Q: The target is the DUF5991 domain-containing protein from Mesonia, or possibly one domain of it: MKFRNFLVIALLLALTSCQKTNPKKWKGNYLYFEKPVKAIADYYQVMNWELSLDSLANDKIYGSLKINGQQTFEDIAIYGKMDGEKLTIKSLSTEESLDRNETLFQFSYKKDSVLETTWQKLQPKLKQSTQKSCSNCFSKVN

The starting design is a 71-residue minibinder: MSVVEVFYSQSSPEVVKEAKEIREKYGPDAIDSPERQEIAKKFPDEAPKIYQVFFQYRYEAYREERRRRRQ

Backbone model:
């Protein structure tokens, strides 16, 4: 047995393991606190997002997305599905002007462990932006 | 990690101490308390974050109350 052949096999196994990630690694809870916007006096507009990814079934991870502000109280059933290295969050609900299975946003980890969010149907509600992505908008809390 | 733990990691110890006291006194109603308004004047750079955290606290309590009533 040649030493180089063993190293090539080990490297290939490592590469295939990285390429075949399943949604289990995304299980957990995520928070996104939009930057508050000053209103009148010492009052602020707030928008807080809570994403829970709890239950695995087949190739999907199920959970909920809660979005709470003074005029916003959304509780959206959702699931995540892998798209390569990214996790695509989709709606299970038709509430809040959503279509079933509509893509809401995507998660990916950058090289330095930065959680990147790519917005699709949903976007930050307090500040409009032409950018479709943000780094460390959501933070995983467990 | 809770909203409270995130707040504690992002705020000065003095602000955290006063916010804890307000929370203990008022619970979910801390956002509407006169002490929240006073702490906002005392620490104006922290006021938006304090408001945001107390807002989240009230909504967590509201969701828990709704969940119990649906049983």

How does it sit?

A: Its fourth helix lies across the target's strands and neighbouring loops. Binder Tyr51, Gln52 and Phe55 surround target Val46, while Gln56 and Arg63 reach target Glu50. Binder Val3, in the first helix, rests on target Phe33. All structures and binding outcomes here are computed, not measured.

Q: The first trial makes Tyr51→Lys and Gln52→Lys in the binder. Tyr51 lies against target Tyr43, Tyr44 and Val46; Gln52 touches target Phe33, Pro36 and Val46 and hydrogen-bonds to Asn48 and the Glu34 backbone. What would you expect?

A: Much weaker predicted binding, with no reliable placement. A largely nonpolar patch probably resists charged side chains, though neither substitution is tested alone.

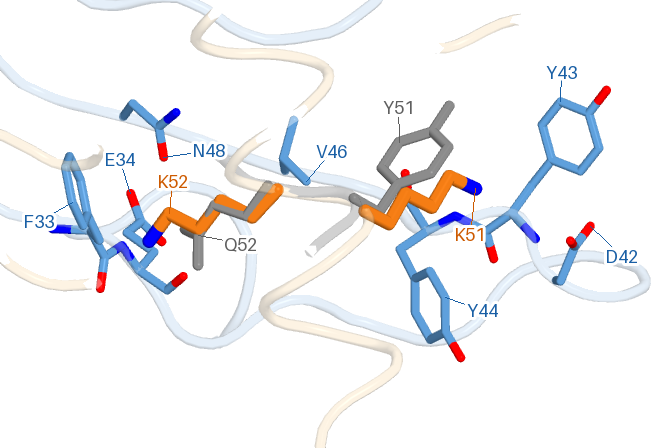
Tyr51→Lys and Gln52→Lys, overlaid on the earlier pose near target Tyr44 and Val46, with old side chains gray, new ones orange and target residues blue. These views use one predicted model apiece and draw its polar contacts as dashes; the text goes by what most predictions agree on, which may be fewer bonds.

Q: Next come Gln52→Thr and Phe55→Leu. Phe55 covers target Val46, Asn68, Gly69 and Gln70. Would binding strengthen?

A: No, it is predicted to weaken. Thr52 only grazes target Val46 and Asn48, and Leu55 keeps just Gln70. The smaller pair probably underfills the interface.

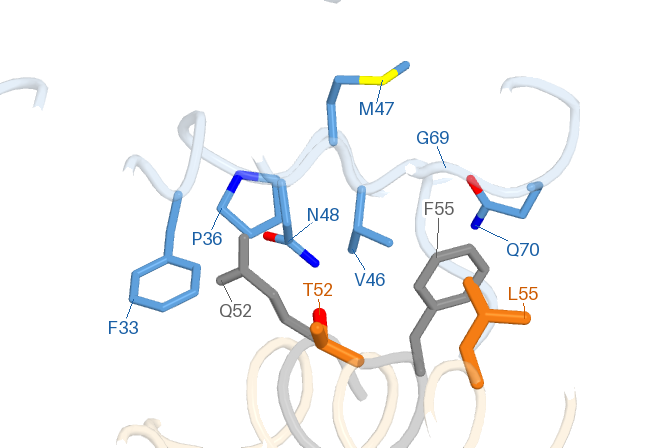
Gln52→Thr and Phe55→Leu near target Val46, Asn48 and Gln70.

Q: Gln10→Asn changes a first-helix residue with no lasting target contact. Up, down or flat?

A: Flat, as modelled. Asn10 stays clear of the target too.

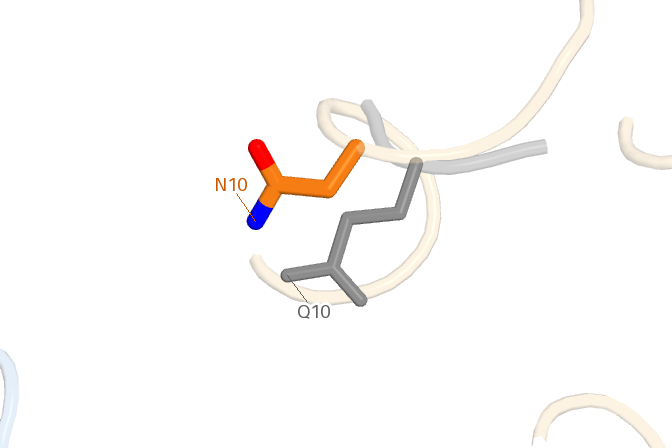
Gln10→Asn, with no target residue close enough to draw.

Q: Say we pair Phe55→Leu with Tyr62→Met, where the tyrosine has no steady contact. Gain, loss or no real change?

A: A predicted loss. Met62 reaches target Phe73, but Leu55 gives up target Asn68 and Gln70, and binder Arg63 loses its salt bridge to target Glu50. The new contact apparently cannot compensate.

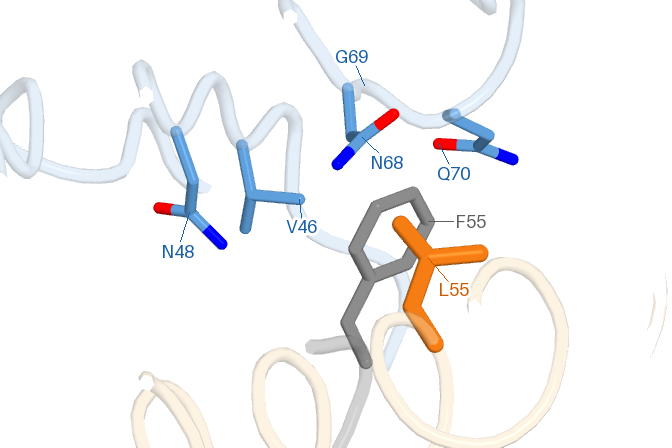
Phe55→Leu near target Val46, Asn68 and Gly69.

Q: Binder Gln56 hydrogen-bonds to target Asn48 and Glu50. Would Gln56→Met raise or lower binding?

A: Lower it sharply, in the prediction, leaving no dependable pose. Methionine is similar in size but lacks the amide, so it likely covers polar target groups without satisfying them.

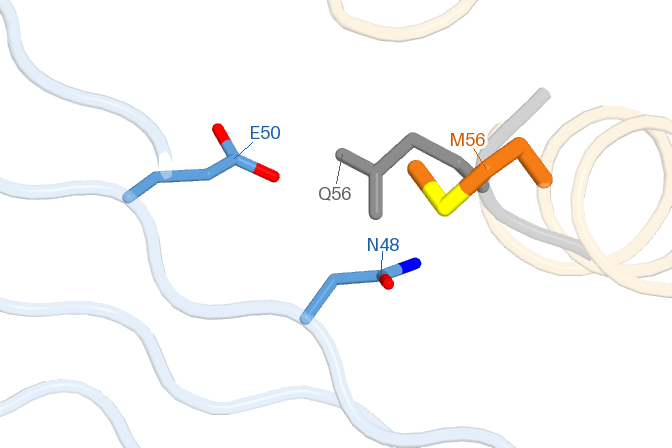
Gln56→Met beside target Asn48 and Glu50.

Q: Characterise Gln37→Glu with Arg66→Trp. The old residues just brush target Asp42 and Phe73, respectively.

A: Neutral: predicted binding is about the same, so the template, our best design so far, stays. Trp66 settles against target Phe73, while Glu37 brings like charge near target Asp42. These may cancel, or both may matter little.

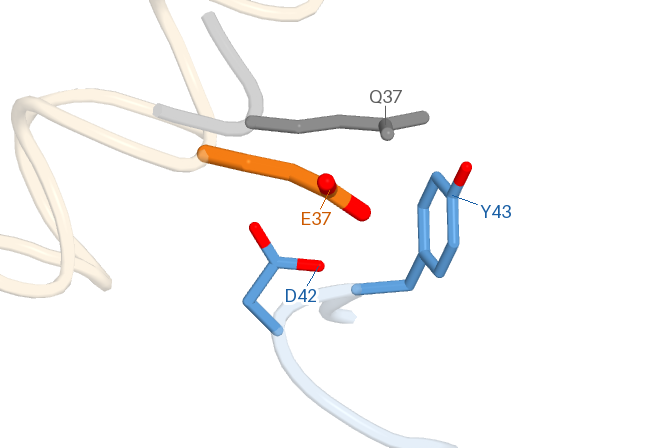
Gln37→Glu near target Asp42 and Tyr43.

Q: Binder Tyr59 rests on target Asn68 and Phe73. What should Tyr59→Val do?

A: It is predicted to strengthen binding, and becomes the template. Val59 keeps target Asn68. Binder Arg63 trades target Glu50 for a salt bridge with Asp75 and hydrogen bonds to Asn68 and the Glu74 backbone. Removing the ring plausibly makes room for the arginine.

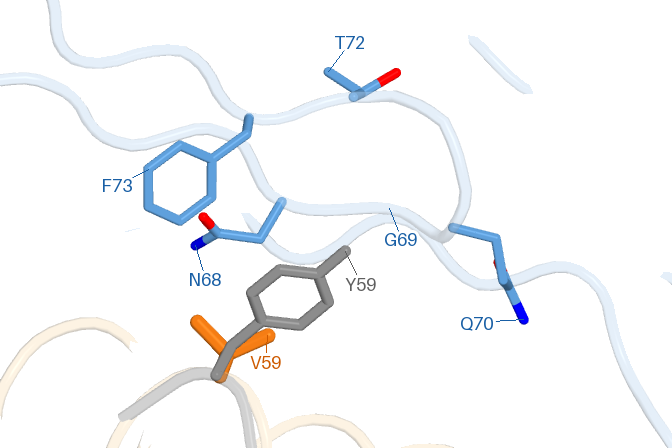
Tyr59→Val near target Asn68 and Phe73.

Q: Asp32→Asn alters a loop residue without steady contacts, and Tyr51→Leu replaces the ring against target Tyr43, Tyr44 and Val46. Would binding strengthen?

A: No, predicted binding falls steeply. Asn32 remains uninvolved. Leu51 gains target Pro36 but misses Tyr43, and binder Pro48 leaves target Tyr44. The lost ring is the likelier cause, though it is not isolated.

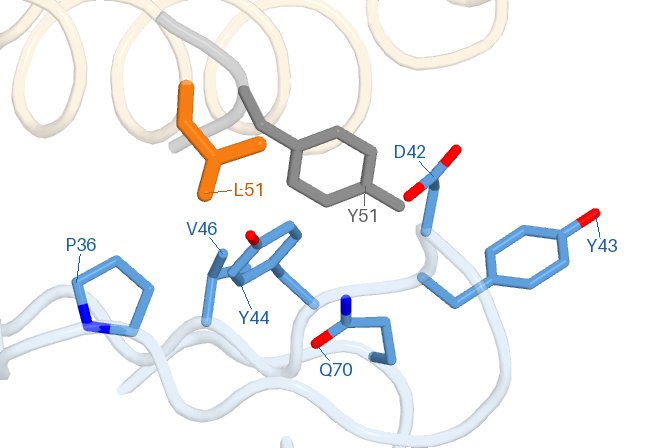
Tyr51→Leu near target Pro36, Tyr43, Tyr44 and Val46.

Q: And Tyr51→Phe alone, at that same patch: up, down or flat?

A: Flat, by prediction, and the template stays. Phe51 touches the same target residues, suggesting that the ring matters more than the hydroxyl here.

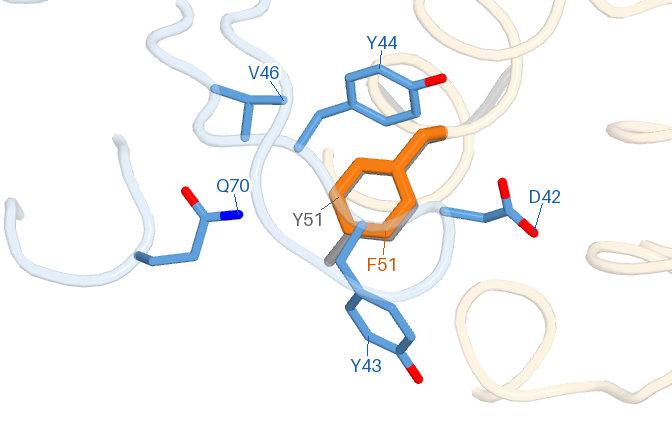
Tyr51→Phe near target Tyr43, Tyr44 and Val46.

Q: Say we make Met1→Glu and Arg36→Gln. Met1 skims target Asn142; Arg36 forms a salt bridge and a backbone hydrogen bond with target Asp42. Gain, loss or no change?

A: A computed loss. Glu1 still skims target Asn142, but Gln36 has no steady contact. Losing the hold on Asp42 is the likelier explanation.

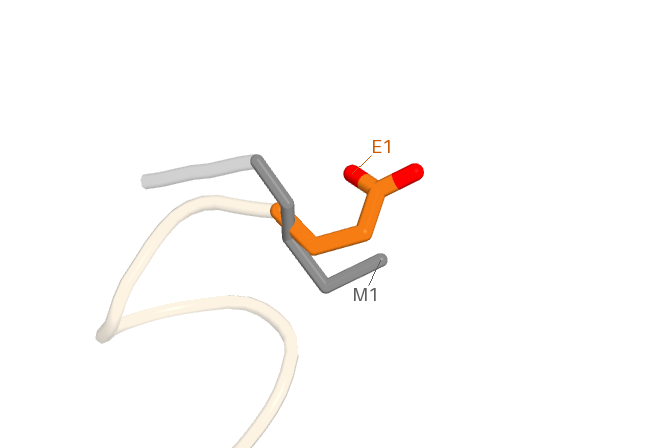
Met1→Glu, with no target residue close enough to draw.

Q: Would Phe55→Leu by itself raise or lower binding? The ring still spans target Val46, Asn68, Gly69 and Gln70.

A: Lower it, the prediction says. Leu55 loses target Asn68, and binder Gln56 loses its bond to target Asn48. A broad, flat ring seems to fit better, which may partly explain both earlier pairs containing this leucine.

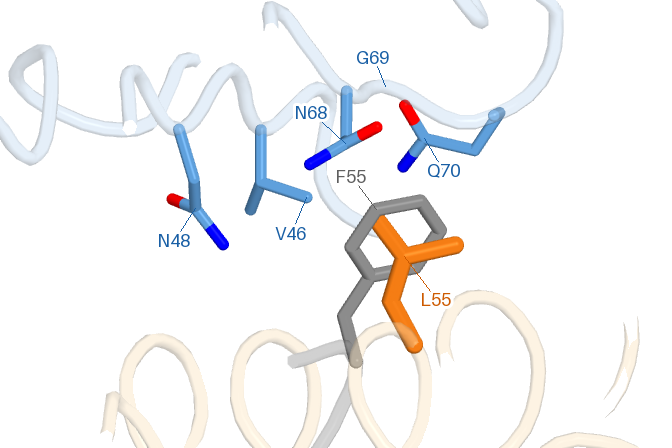
Phe55→Leu near target Val46, Asn68, Gly69 and Gln70.

Q: Characterise Gln37→Asn with Tyr51→Asp. Gln37 grazes target Asp42 and Tyr43, and Tyr51 retains its usual patch.

A: Unfavourable: modelled binding suffers. Asn37 still grazes target Tyr43. Asp51 hydrogen-bonds to the target Tyr44 backbone but leaves Tyr43 and Val46, and binder Arg63 loses target Asp75. A small acid probably cannot replace the ring's coverage.

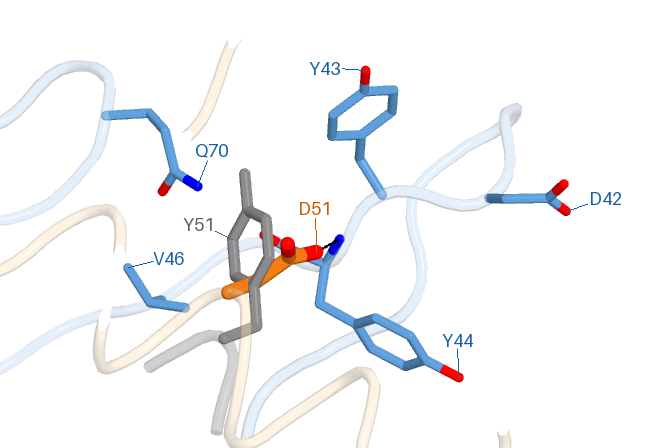
Tyr51→Asp near target Tyr43, Tyr44 and Val46.

Q: Now take Val3→Thr and Gln52→Leu. Val3 currently touches target Leu31; Gln52 sits on target Phe33, Pro36 and Val46, bonding to Glu34 and Asn48. What would you expect?

A: Stronger predicted binding, and both substitutions enter the template. Thr3 meets target Phe33 and hydrogen-bonds to Glu50. Leu52 gives up the hydrogen bonds but lies on target Pro36 and Val46, whose nonpolar surfaces should suit it. Binder Tyr51 also gains a bond to target Gln70. Neither substitution can be credited alone.

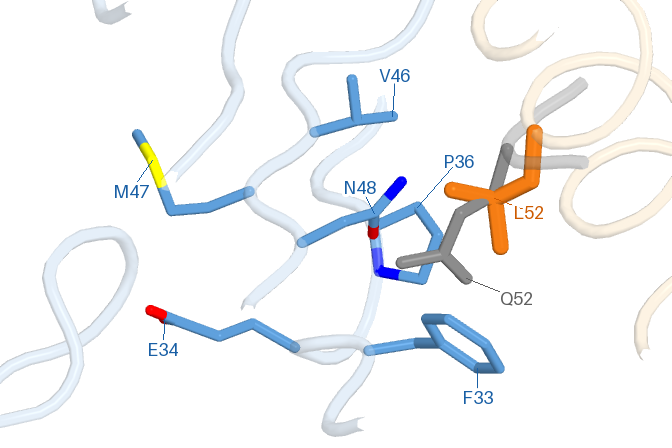
Gln52→Leu near target Phe33, Pro36, Val46 and Asn48.

Q: Phe55 keeps its contacts, and binder Tyr62 now rests on target Phe73. With Phe55→Tyr and Tyr62→Arg, would binding strengthen?

A: No, it is predicted to weaken greatly. Tyr55 adds hydrogen bonds to the target backbone at Gly69 and Gln70 but leaves Asn68, and Arg62 loses Phe73. Lost aromatic packing or an awkward hydroxyl could be responsible.

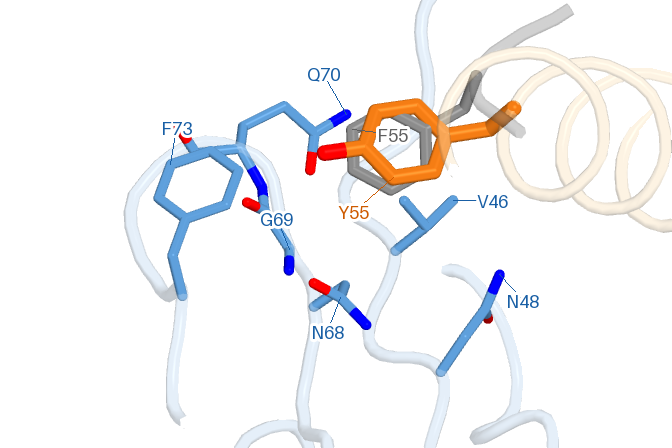
Phe55→Tyr near target Asn68, Gly69 and Gln70.

Q: Tyr51→Phe removes the hydroxyl now bonded to target Gln70, and Tyr62→His changes the ring on target Phe73. Up, down or flat?

A: Far down, as computed. Both new rings keep their packing partners, but the Gln70 bond goes, as do those from binder Thr3 to target Glu50 and binder Arg63 to target Asn68. Phe51 was tolerated earlier, which points toward His62, but the template has since changed.

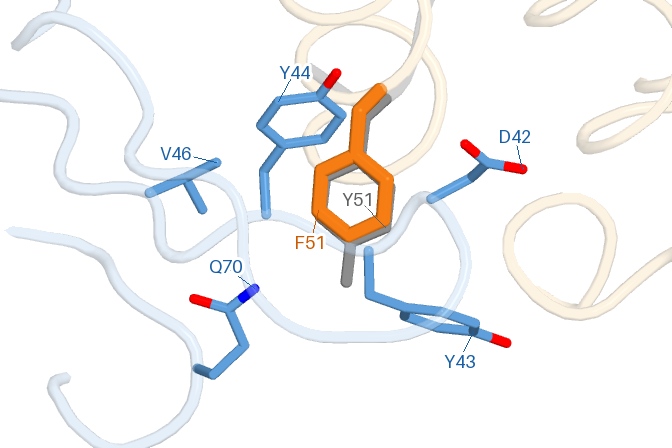
Tyr51→Phe near target Tyr43, Tyr44 and Gln70.

Q: Say we make Met1→Leu and Leu52→Ala. Met1 brushes target Val141 and Asn142; Leu52 covers target Pro36 and Val46. Gain, loss or no change?

A: A predicted loss. Leu1 nestles against target Val141, but Ala52 no longer reaches Pro36, and binder Thr3 loses target Glu50. Like threonine before it, alanine may be too small at position 52.

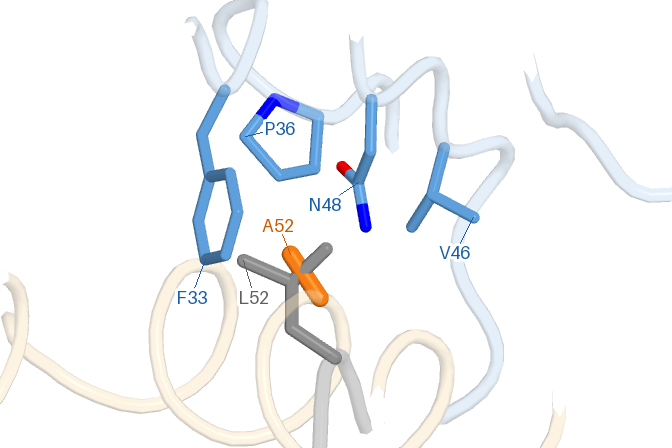
Leu52→Ala near target Pro36, Val46 and Asn48.

Q: Binder Val6 touches target Leu31, Phe33 and Val141, and binder Phe7 touches target Phe33. Would Val6→Ala with Phe7→Leu raise or lower binding?

A: Raise it, in the prediction, so both are kept. Ala6 only skims target Leu31 and Val141, Leu7 keeps Phe33, and binder Tyr51 loses its bond to target Gln70. The contacts do not explain the gain; smaller side chains may let the first helix settle better.

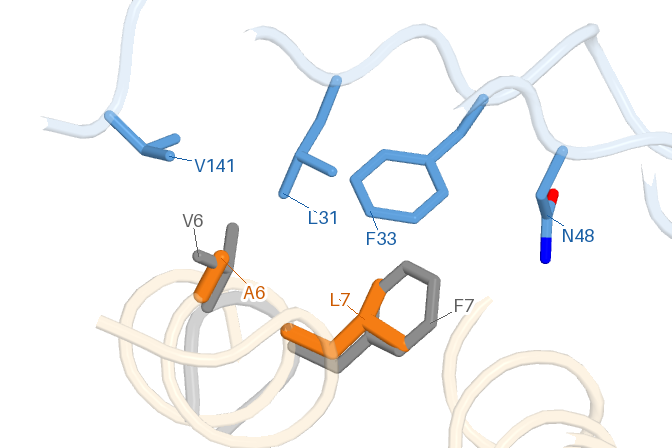
Val6→Ala and Phe7→Leu near target Leu31, Phe33 and Val141.

Q: Which design is best overall?

A: The one carrying Val3→Thr, Val6→Ala, Phe7→Leu, Gln52→Leu and Tyr59→Val. It has a confidently modelled interface and is predicted to bind far better than the start: MSTVEALYSQSSPEVVKEAKEIREKYGPDAIDSPERQEIAKKFPDEAPKIYLVFFQYRVEAYREERRRRRQ

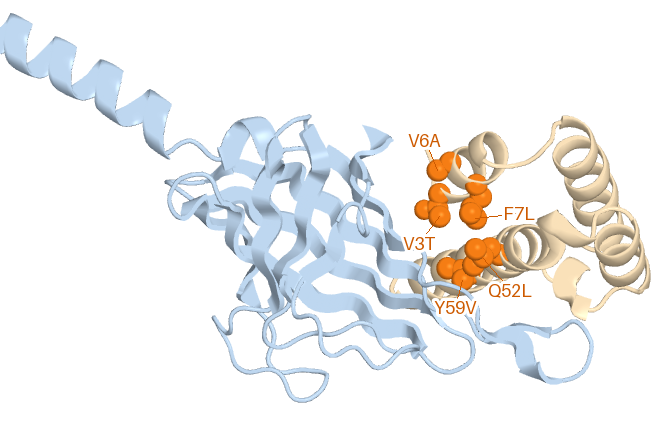
The final complex, with the target pale blue, the binder pale orange and side chains that differ from the start as orange spheres.

Q: What does this target want from a binder?

A: The predictions favour a fourth helix with an aromatic ring at 51 against target Tyr43, Tyr44 and Val46, leucine at 52 over target Pro36 and Val46, and phenylalanine at 55 beside target Asn68 through Gln70. Compact valine suits 59, apparently leaving room for binder Arg63 to reach target Asn68, Glu74 and Asp75. Tyrosine at 62, on target Phe73, looks worth keeping, though it is never changed alone.

They also favour polar partners for the target's acids: binder Gln56 and Thr3 for Glu50, and binder Arg36 for Asp42. Modest nonpolar side chains at 6 and 7 suit the patch around target Leu31 and Phe33.

They disfavour methionine at 56 and leucine at 55. On the evidence of paired substitutions, they also argue against losing the ring at 51, placing charge at 51 or 52, and very small side chains at 52.